A minibinder against Pantoea RelE, one round at a time

The target is the addiction module toxin RelE from Pantoea, or possibly one domain of it: MEIELRIFVEWSYNKKRKKSKISDDDLSAVAAELIEEIKHGSTKAALGGGVFKKRLGDEDSARTIVAFHHGDKLYFIDGWEKKEIPKNKREIDDSDLKVFRQISKAAKAYTAEQVEKLEKNRIYVELPSINQERKK

The starting design is a minibinder of 87 residues: SIEVFIKVVAELVEKGDVDDIVKKLKEKGFPSVDFLAEFLKKNEDIWNKLKKAYEKGDDEEFERLLKGLPKRERLVFSLIFVGVVDD

Predicted starting complex, target first:
């Protein structure tokens, strides 16, 4: 049974990723890769609590993208380039991870009405559907 | 533009002070309420400044305060909005 994956991008990351020239197709590919990894039992991207970290781009220009995945929904919520992280600092420290996990916990329980509220108020922007194999 | 976030926070501060927001979250059984209550307590000073700027119609100060918030705090404000506004 094939399930439609709905993909959302948090408004401020949406602006940042476009400025960084990360396209809708780039994000859709990351989402598809993540879902395939999860379906095959991989935990390499998992940070716990439905929070995931993925890389996009070449090794030296890699960008980190943080997402929540629950059921048929995936939410891109933050991202950065490696150079934005000061040397000797972790990209995501323990307090950051606690925040991400708590927001993800709430997102897991969103009602359909709450998802509609997020869209209506443009807090999240929905990407084009990827409920099928990529056509590229 | 941060206009989306300006609207979010404006509607939040209209709902009351920190204690009023925490009460609403608890009444609705919103998930992560203990975390959100702790966040609101720790950020009560900025909440009060935002509320004062909003009440005065000081849009420049309101926007300045919001632009100063780190991303992770903005995410939490947006989460609180989902929990309490238009419910």
């Amino acid at each position: 049974m094939e399930i439609e994956l709905r993909i959302f991008v948090e408004w401020s990351y949406n602006k940042k990723r476009k400025k960084s020239k990360i396209s809708d197709d780039d994000l859709s590919a990351v989402a598809a890769e993540l879902i395939e990894e999860i379906k095959h039992g991989s935990t390499k991207a998992a940070l716990g609590g439905g929070v995931f970290k993925k890389r996009l781009g070449d090794e030296d220009s890699a960008r980190t993208i943080v997402a929540f995945h629950h059921g048929d929904k995936l939410y891109f919520i933050d991202g950065w380039e490696k150079k934005e992280i000061p040397k000797n600092k972790r990209e995501i420290d323990d307090s950051d991870l606690k925040v991400f996990r708590q927001i993800s916990k709430a997102a897991k329980a969103y009602t359909a009405e709450q998802v509609e509220k997020l869209e209506k108020n443009r807090i999240y922007v929905e990407l084009p559907s990827i409920n099928q194999e990529r056509k590229k | 533009s941060i206009e989306v976030f300006i609207k979010v926070v404006a509607e939040l501060v209209e709902k009351g002070d920190v204690d009023d927001i925490v009460k609403k979250l608890k009444e609705k059984g919103f998930p992560s309420v203990d975390f959100l209550a702790e966040f609101l307590k720790k950020n009560e000073d900025i909440w009060n400044k935002l509320k004062k700027a909003y009440e005065k119609g000081d849009d420049e100060e309101f926007e300045r305060l919001l632009k100063g918030l780190p991303k992770r705090e903005r995410l939490v404000f947006s989460l609180i909005f989902v929990g309490v506004v238009d419910d």

The site combines a helical face of the target, from Asp96 to Tyr110, with a patch around Trp11, Lys117, Asn121 and Ile123. The binder meets it with its first and fifth helices and with residues 30 to 35. All structures and binding effects here are computed, and none was measured.

The first round makes Lys7→Tyr and Val85→Tyr. With these in place, predicted binding falls steeply. Binder Lys7 had hydrogen-bonded to target Asn121, and the backbone of binder Val85 to target Lys117. The variant has no reliable modelled placement, so neither tyrosine can be singled out.

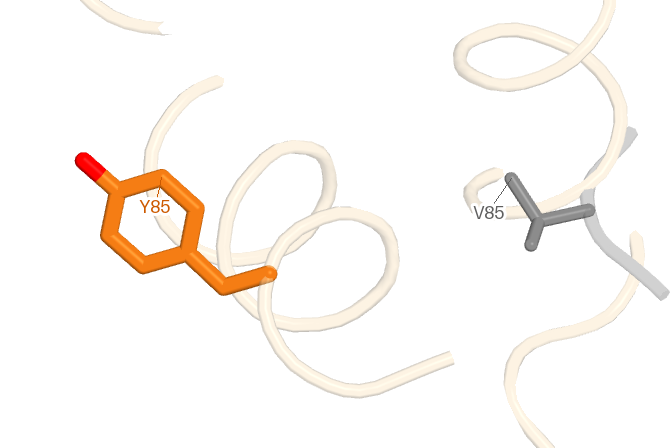
Val85→Tyr laid onto the earlier pose, old side chain gray and new orange, with no target residue (blue in these close-ups) near enough to draw. Each close-up shows one of several predicted models, with close polar atoms joined by dashes; only those that persist from model to model count as bonds in the text.

The next round makes Lys71→Glu and Leu75→Val. The predicted change in binding is a large decrease. Binder Lys71 had formed a salt bridge with target Glu10, hydrogen-bonded to Ser12 and the Ile77 backbone, and rested on Asp78. Binder Leu75 lay against target Glu10 and Ile103. No dependable pose emerges, but a glutamate beside acidic residues may be repelled, and valine may leave a gap.

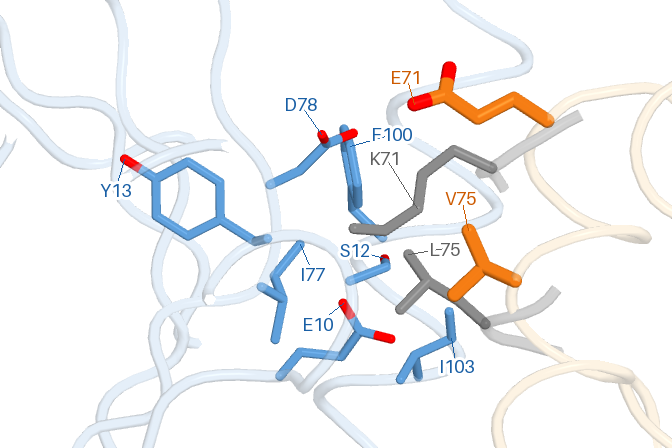
Lys71→Glu and Leu75→Val laid onto the earlier pose, near target Glu10, Ser12, Ile77, Asp78 and Ile103.

The Ser32→Val variant behaves in the model as an improved binder and becomes the best design so far. In this binder loop, serine had hydrogen-bonded to the side chain and backbone of target Gln102. Valine gives up those bonds but lies against both Gln102 and Lys105, while binder Arg72 eases off target Asp96. Long polar side chains have hydrocarbon stems, and covering these probably pays better than exposed hydrogen bonds that compete with water.

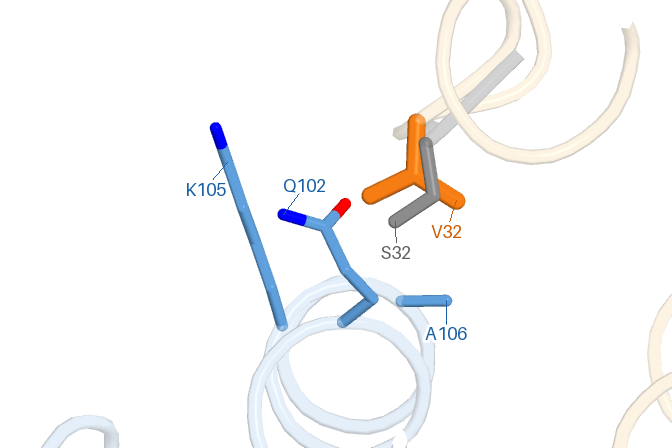
Ser32→Val with target Gln102, Lys105 and Ala106.

With Ile2→Lys and Phe81→Met in place, expected binding drops sharply. Binder position 2 only grazes target Trp11 before and after. In the fifth helix, Phe81 had covered target Lys117, Asn121 and Ile123, and methionine loses Lys117. A flexible chain may replace a broad ring poorly, though Lys2 could also contribute.

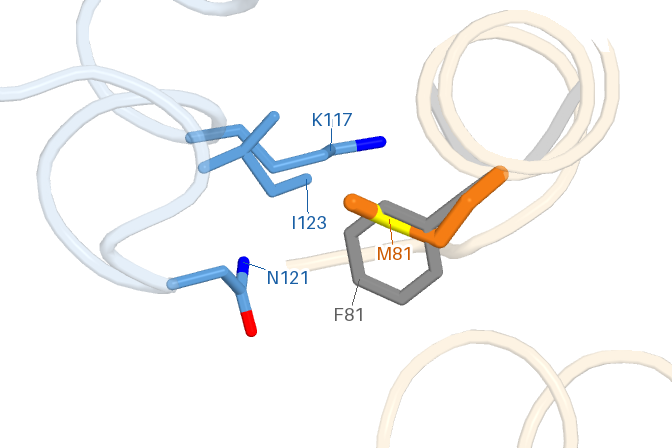
Phe81→Met with target Lys117, Asn121 and Ile123.

For Lys71→His and Asp86→Gln, the computed change in binding is about nil, and neither edit is kept. Histidine loses the bonds to target Glu10 and Ser12 but retains the Ile77 backbone hydrogen bond and the Asp78 contact. Binder position 86 just brushes target Lys117 either way, and binder Arg72 trades target Ser95 and Val99 for closer packing on Asp96. The Glu10 salt bridge thus seems dispensable, at least in this pairing.

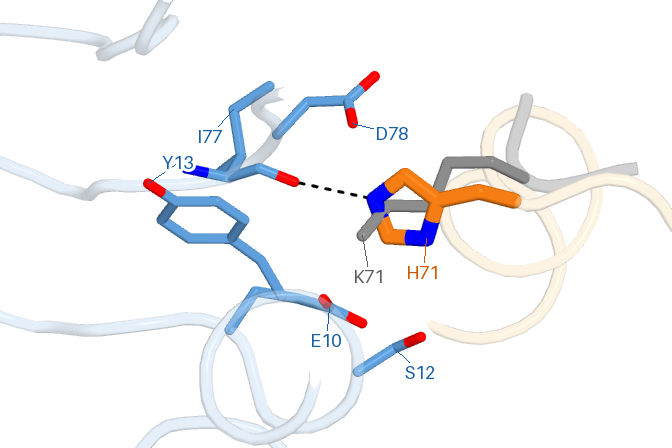
Lys71→His with target Glu10, Ser12, Tyr13, Ile77 and Asp78.

The Asp87→Asn variant is predicted to be a much poorer binder. This terminal binder residue had no persistent target contact, and the variant cannot be placed with confidence. The edit removes a negative charge, but the contacts do not explain the loss.

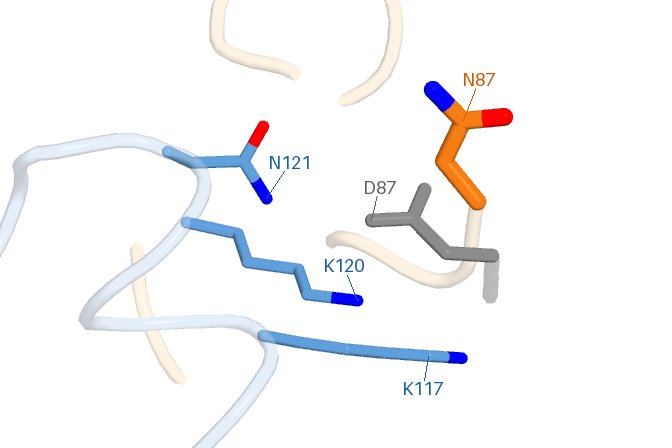
Asp87→Asn with target Lys117, Lys120 and Asn121.

With Pro31→Val in place, modelled binding falls a long way. The binder's proline had rested on target Ala106, and the variant finds no trustworthy pose. Proline restricts the backbone, so it may hold this loop in a shape that fits the target helix.

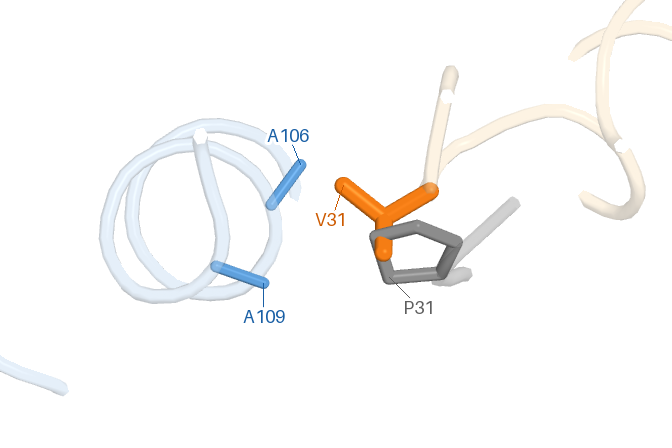
Pro31→Val laid onto the earlier pose, with target Ala106 and Ala109.

For Lys67→Ser, the prediction is a large decrease in binding. Neither side chain, in the binder's fourth helix, stays in touch with the target. Elsewhere, binder Val4 exchanges target Trp11 for Asn121, and binder Val82 loses target Tyr110. The effect looks indirect, and its cause is unclear.

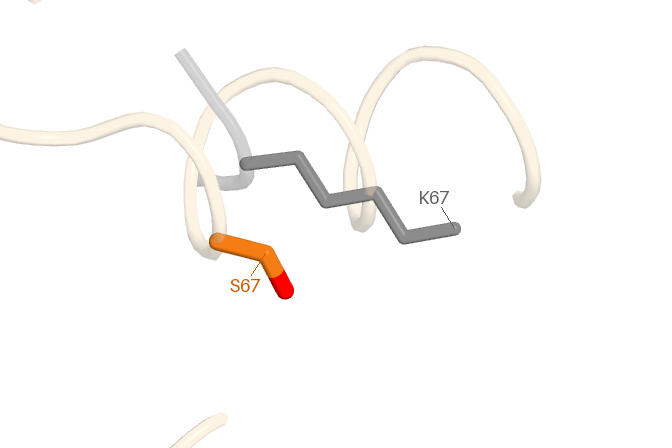
Lys67→Ser, with no target residue near enough to draw.

The variant with Lys71→Asp and Leu75→Met comes out as a far weaker predicted binder. Its pose is too uncertain to read. An acid again replaces the binder lysine beside target Glu10 and Asp78, which suggests repulsion, but the leucine against target Ile103 changes too, so the causes remain entangled.

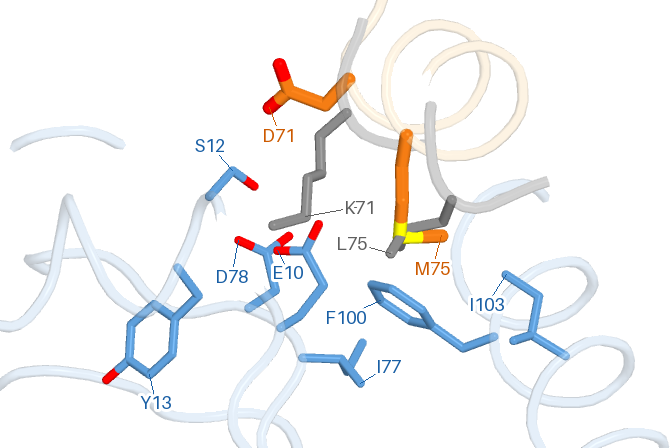
Lys71→Asp and Leu75→Met laid onto the earlier pose, near target Glu10, Ser12, Ile77, Asp78 and Ile103.

With Arg72→Leu and Arg74→Met in place, predicted binding rises, and both edits join Val32 in the best design so far. Binder Arg72 had a salt bridge to target Asp96, a hydrogen bond to Ser95 and contact with Val99. Leucine instead nestles against Asp96, Val99 and Phe100. Binder Arg74 had only skimmed target Trp11 and Ser12, whereas methionine settles onto both, and binder Val76 now reaches target Ile103. Nonpolar side chains probably suit these partly oily surfaces, though the gain belongs to the pair.

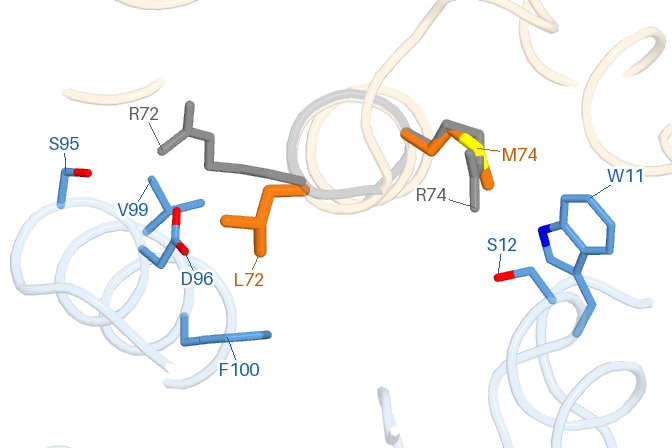
Arg72→Leu and Arg74→Met with target Trp11, Ser12, Ser95, Asp96, Val99 and Phe100.

For Phe81→His, the expected change in binding is a steep decrease. Histidine keeps target Asn121 but loses Lys117 and Ile123. Binder Val4 and Val8 also leave Ile123, and Val4 leaves Arg122. Together with the methionine variant, this suggests that the patch needs a large nonpolar ring, which may also support the binder's first helix.

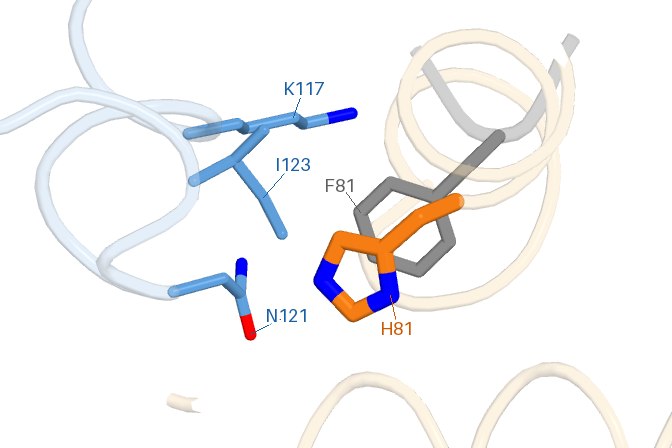
Phe81→His with target Lys117, Asn121 and Ile123.

The Ser78→Asn variant is modelled as a much worse binder. The serine, in the binder's fifth helix, had scarcely met target Ile123. Asparagine hydrogen-bonds to target Tyr110 and Tyr124 and presses on Ile103, but the whole pose moves. Binder Lys71 gains target Asp96 and Val99, and binder Phe35 gains target Lys98, while binder Val4 loses target Trp11, Arg122 and Ile123. The larger side chain probably does not fit the original arrangement, and new hydrogen bonds do not make up for that.

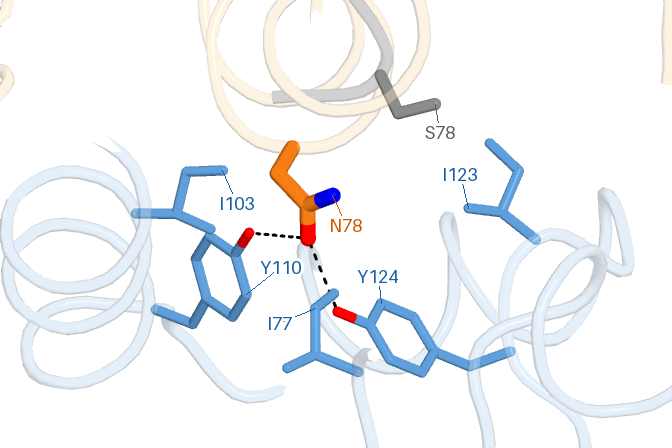
Ser78→Asn with target Ile77, Ile103, Tyr110, Ile123 and Tyr124.

With Lys71→Ser and Val85→Asp in place, computed binding falls heavily, and no convincing pose remains. Serine may be too short to reach the target's Ile77 backbone as lysine did. Aspartate also alters the binder loop whose backbone bonded to target Lys117, so either edit could be responsible.

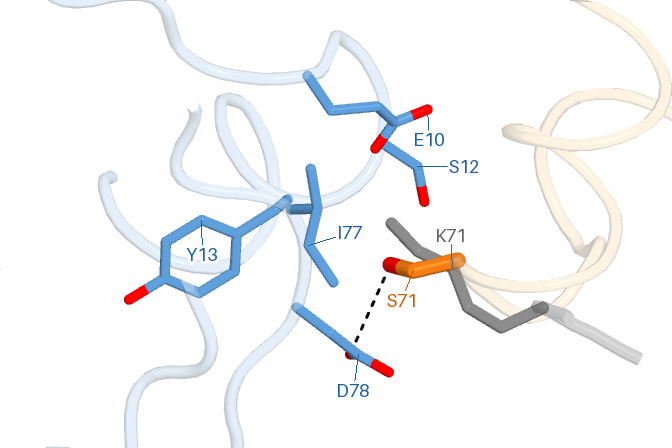
Lys71→Ser with target Glu10, Ser12, Tyr13, Ile77 and Asp78.

For Ser1→Asp and Val32→Thr, the predicted change in binding is a decrease. Binder position 1 remains at the fringe of target Trp11 and Lys15. Threonine keeps valine's contacts with target Gln102 and Lys105 and adds Ala106, so lost contacts are not the explanation. A hydroxyl may suit this spot less than a methyl, as the serine comparison suggested, but Asp1 could matter too.

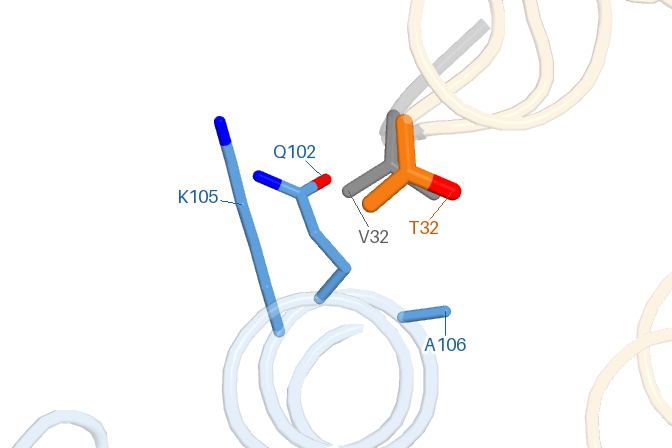
Val32→Thr with target Gln102, Lys105 and Ala106.

The variant with Phe30→Tyr and Met74→Ala is expected to bind far more weakly. Binder Phe30 had only lightly touched target Gln114, while binder Met74 covered target Trp11 and Ser12. Alanine probably leaves that surface bare, but with paired edits and no reliable pose this remains a guess.

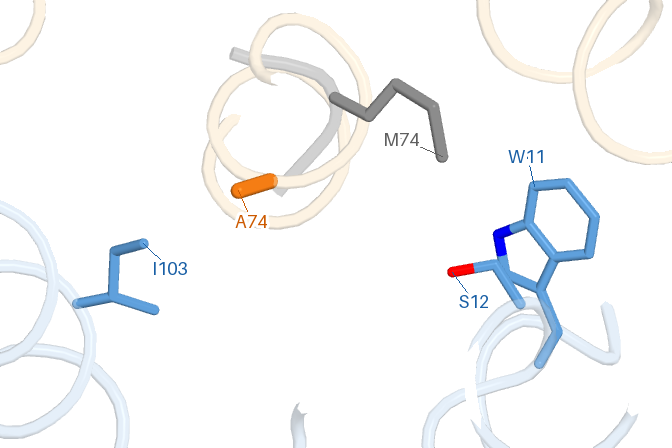
Met74→Ala laid onto the earlier pose, with target Trp11, Ser12 and Ile103.

With Lys71→Leu in place, predicted binding falls. Leucine lies against target Ser12, Tyr13 and Asp78 but makes none of lysine's polar bonds. Histidine kept the hydrogen bond to the target's Ile77 backbone and held level, so a donor able to reach that backbone may be what matters most here.

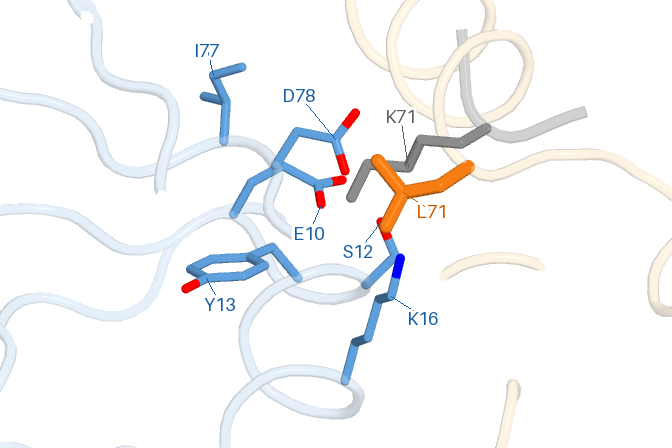
Lys71→Leu with target Glu10, Ser12, Tyr13, Ile77 and Asp78.

The best design overall carries Ser32→Val, Arg72→Leu and Arg74→Met. It has a confidently modelled interface and is predicted to bind far better than the start: SIEVFIKVVAELVEKGDVDDIVKKLKEKGFPVVDFLAEFLKKNEDIWNKLKKAYEKGDDEEFERLLKGLPKLEMLVFSLIFVGVVDD

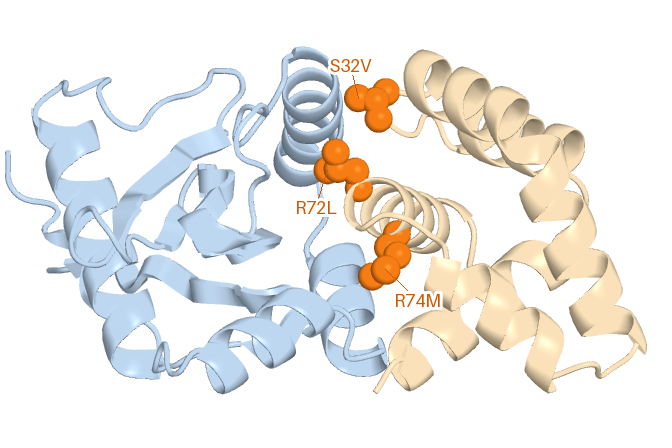
The final complex, target pale blue and binder pale orange, with side chains that differ from the start as orange spheres.

Against this target, the predictions favor nonpolar side chains along the helical face: binder Val32 on target Gln102 and Lys105, Leu72 on Val99 and Phe100, and Leu75, Val76 and Leu79 around Ile103. They favor binder Met74 over target Trp11, as tested together with Leu72, and the ring of binder Phe81 over target Lys117, Asn121 and Ile123, flanked by Val82 and the first helix. Binder position 71 appears to need a hydrogen-bond donor, lysine or perhaps histidine, that reaches the target's Ile77 backbone. Position 31 does better with proline than valine, and 78 with small serine than asparagine. The predictions argue against leucine and probably acids at binder position 71, and against a smaller, more polar ring at 81. They also favor keeping binder Lys67 and Asp87, although neither holds a steady contact with the target.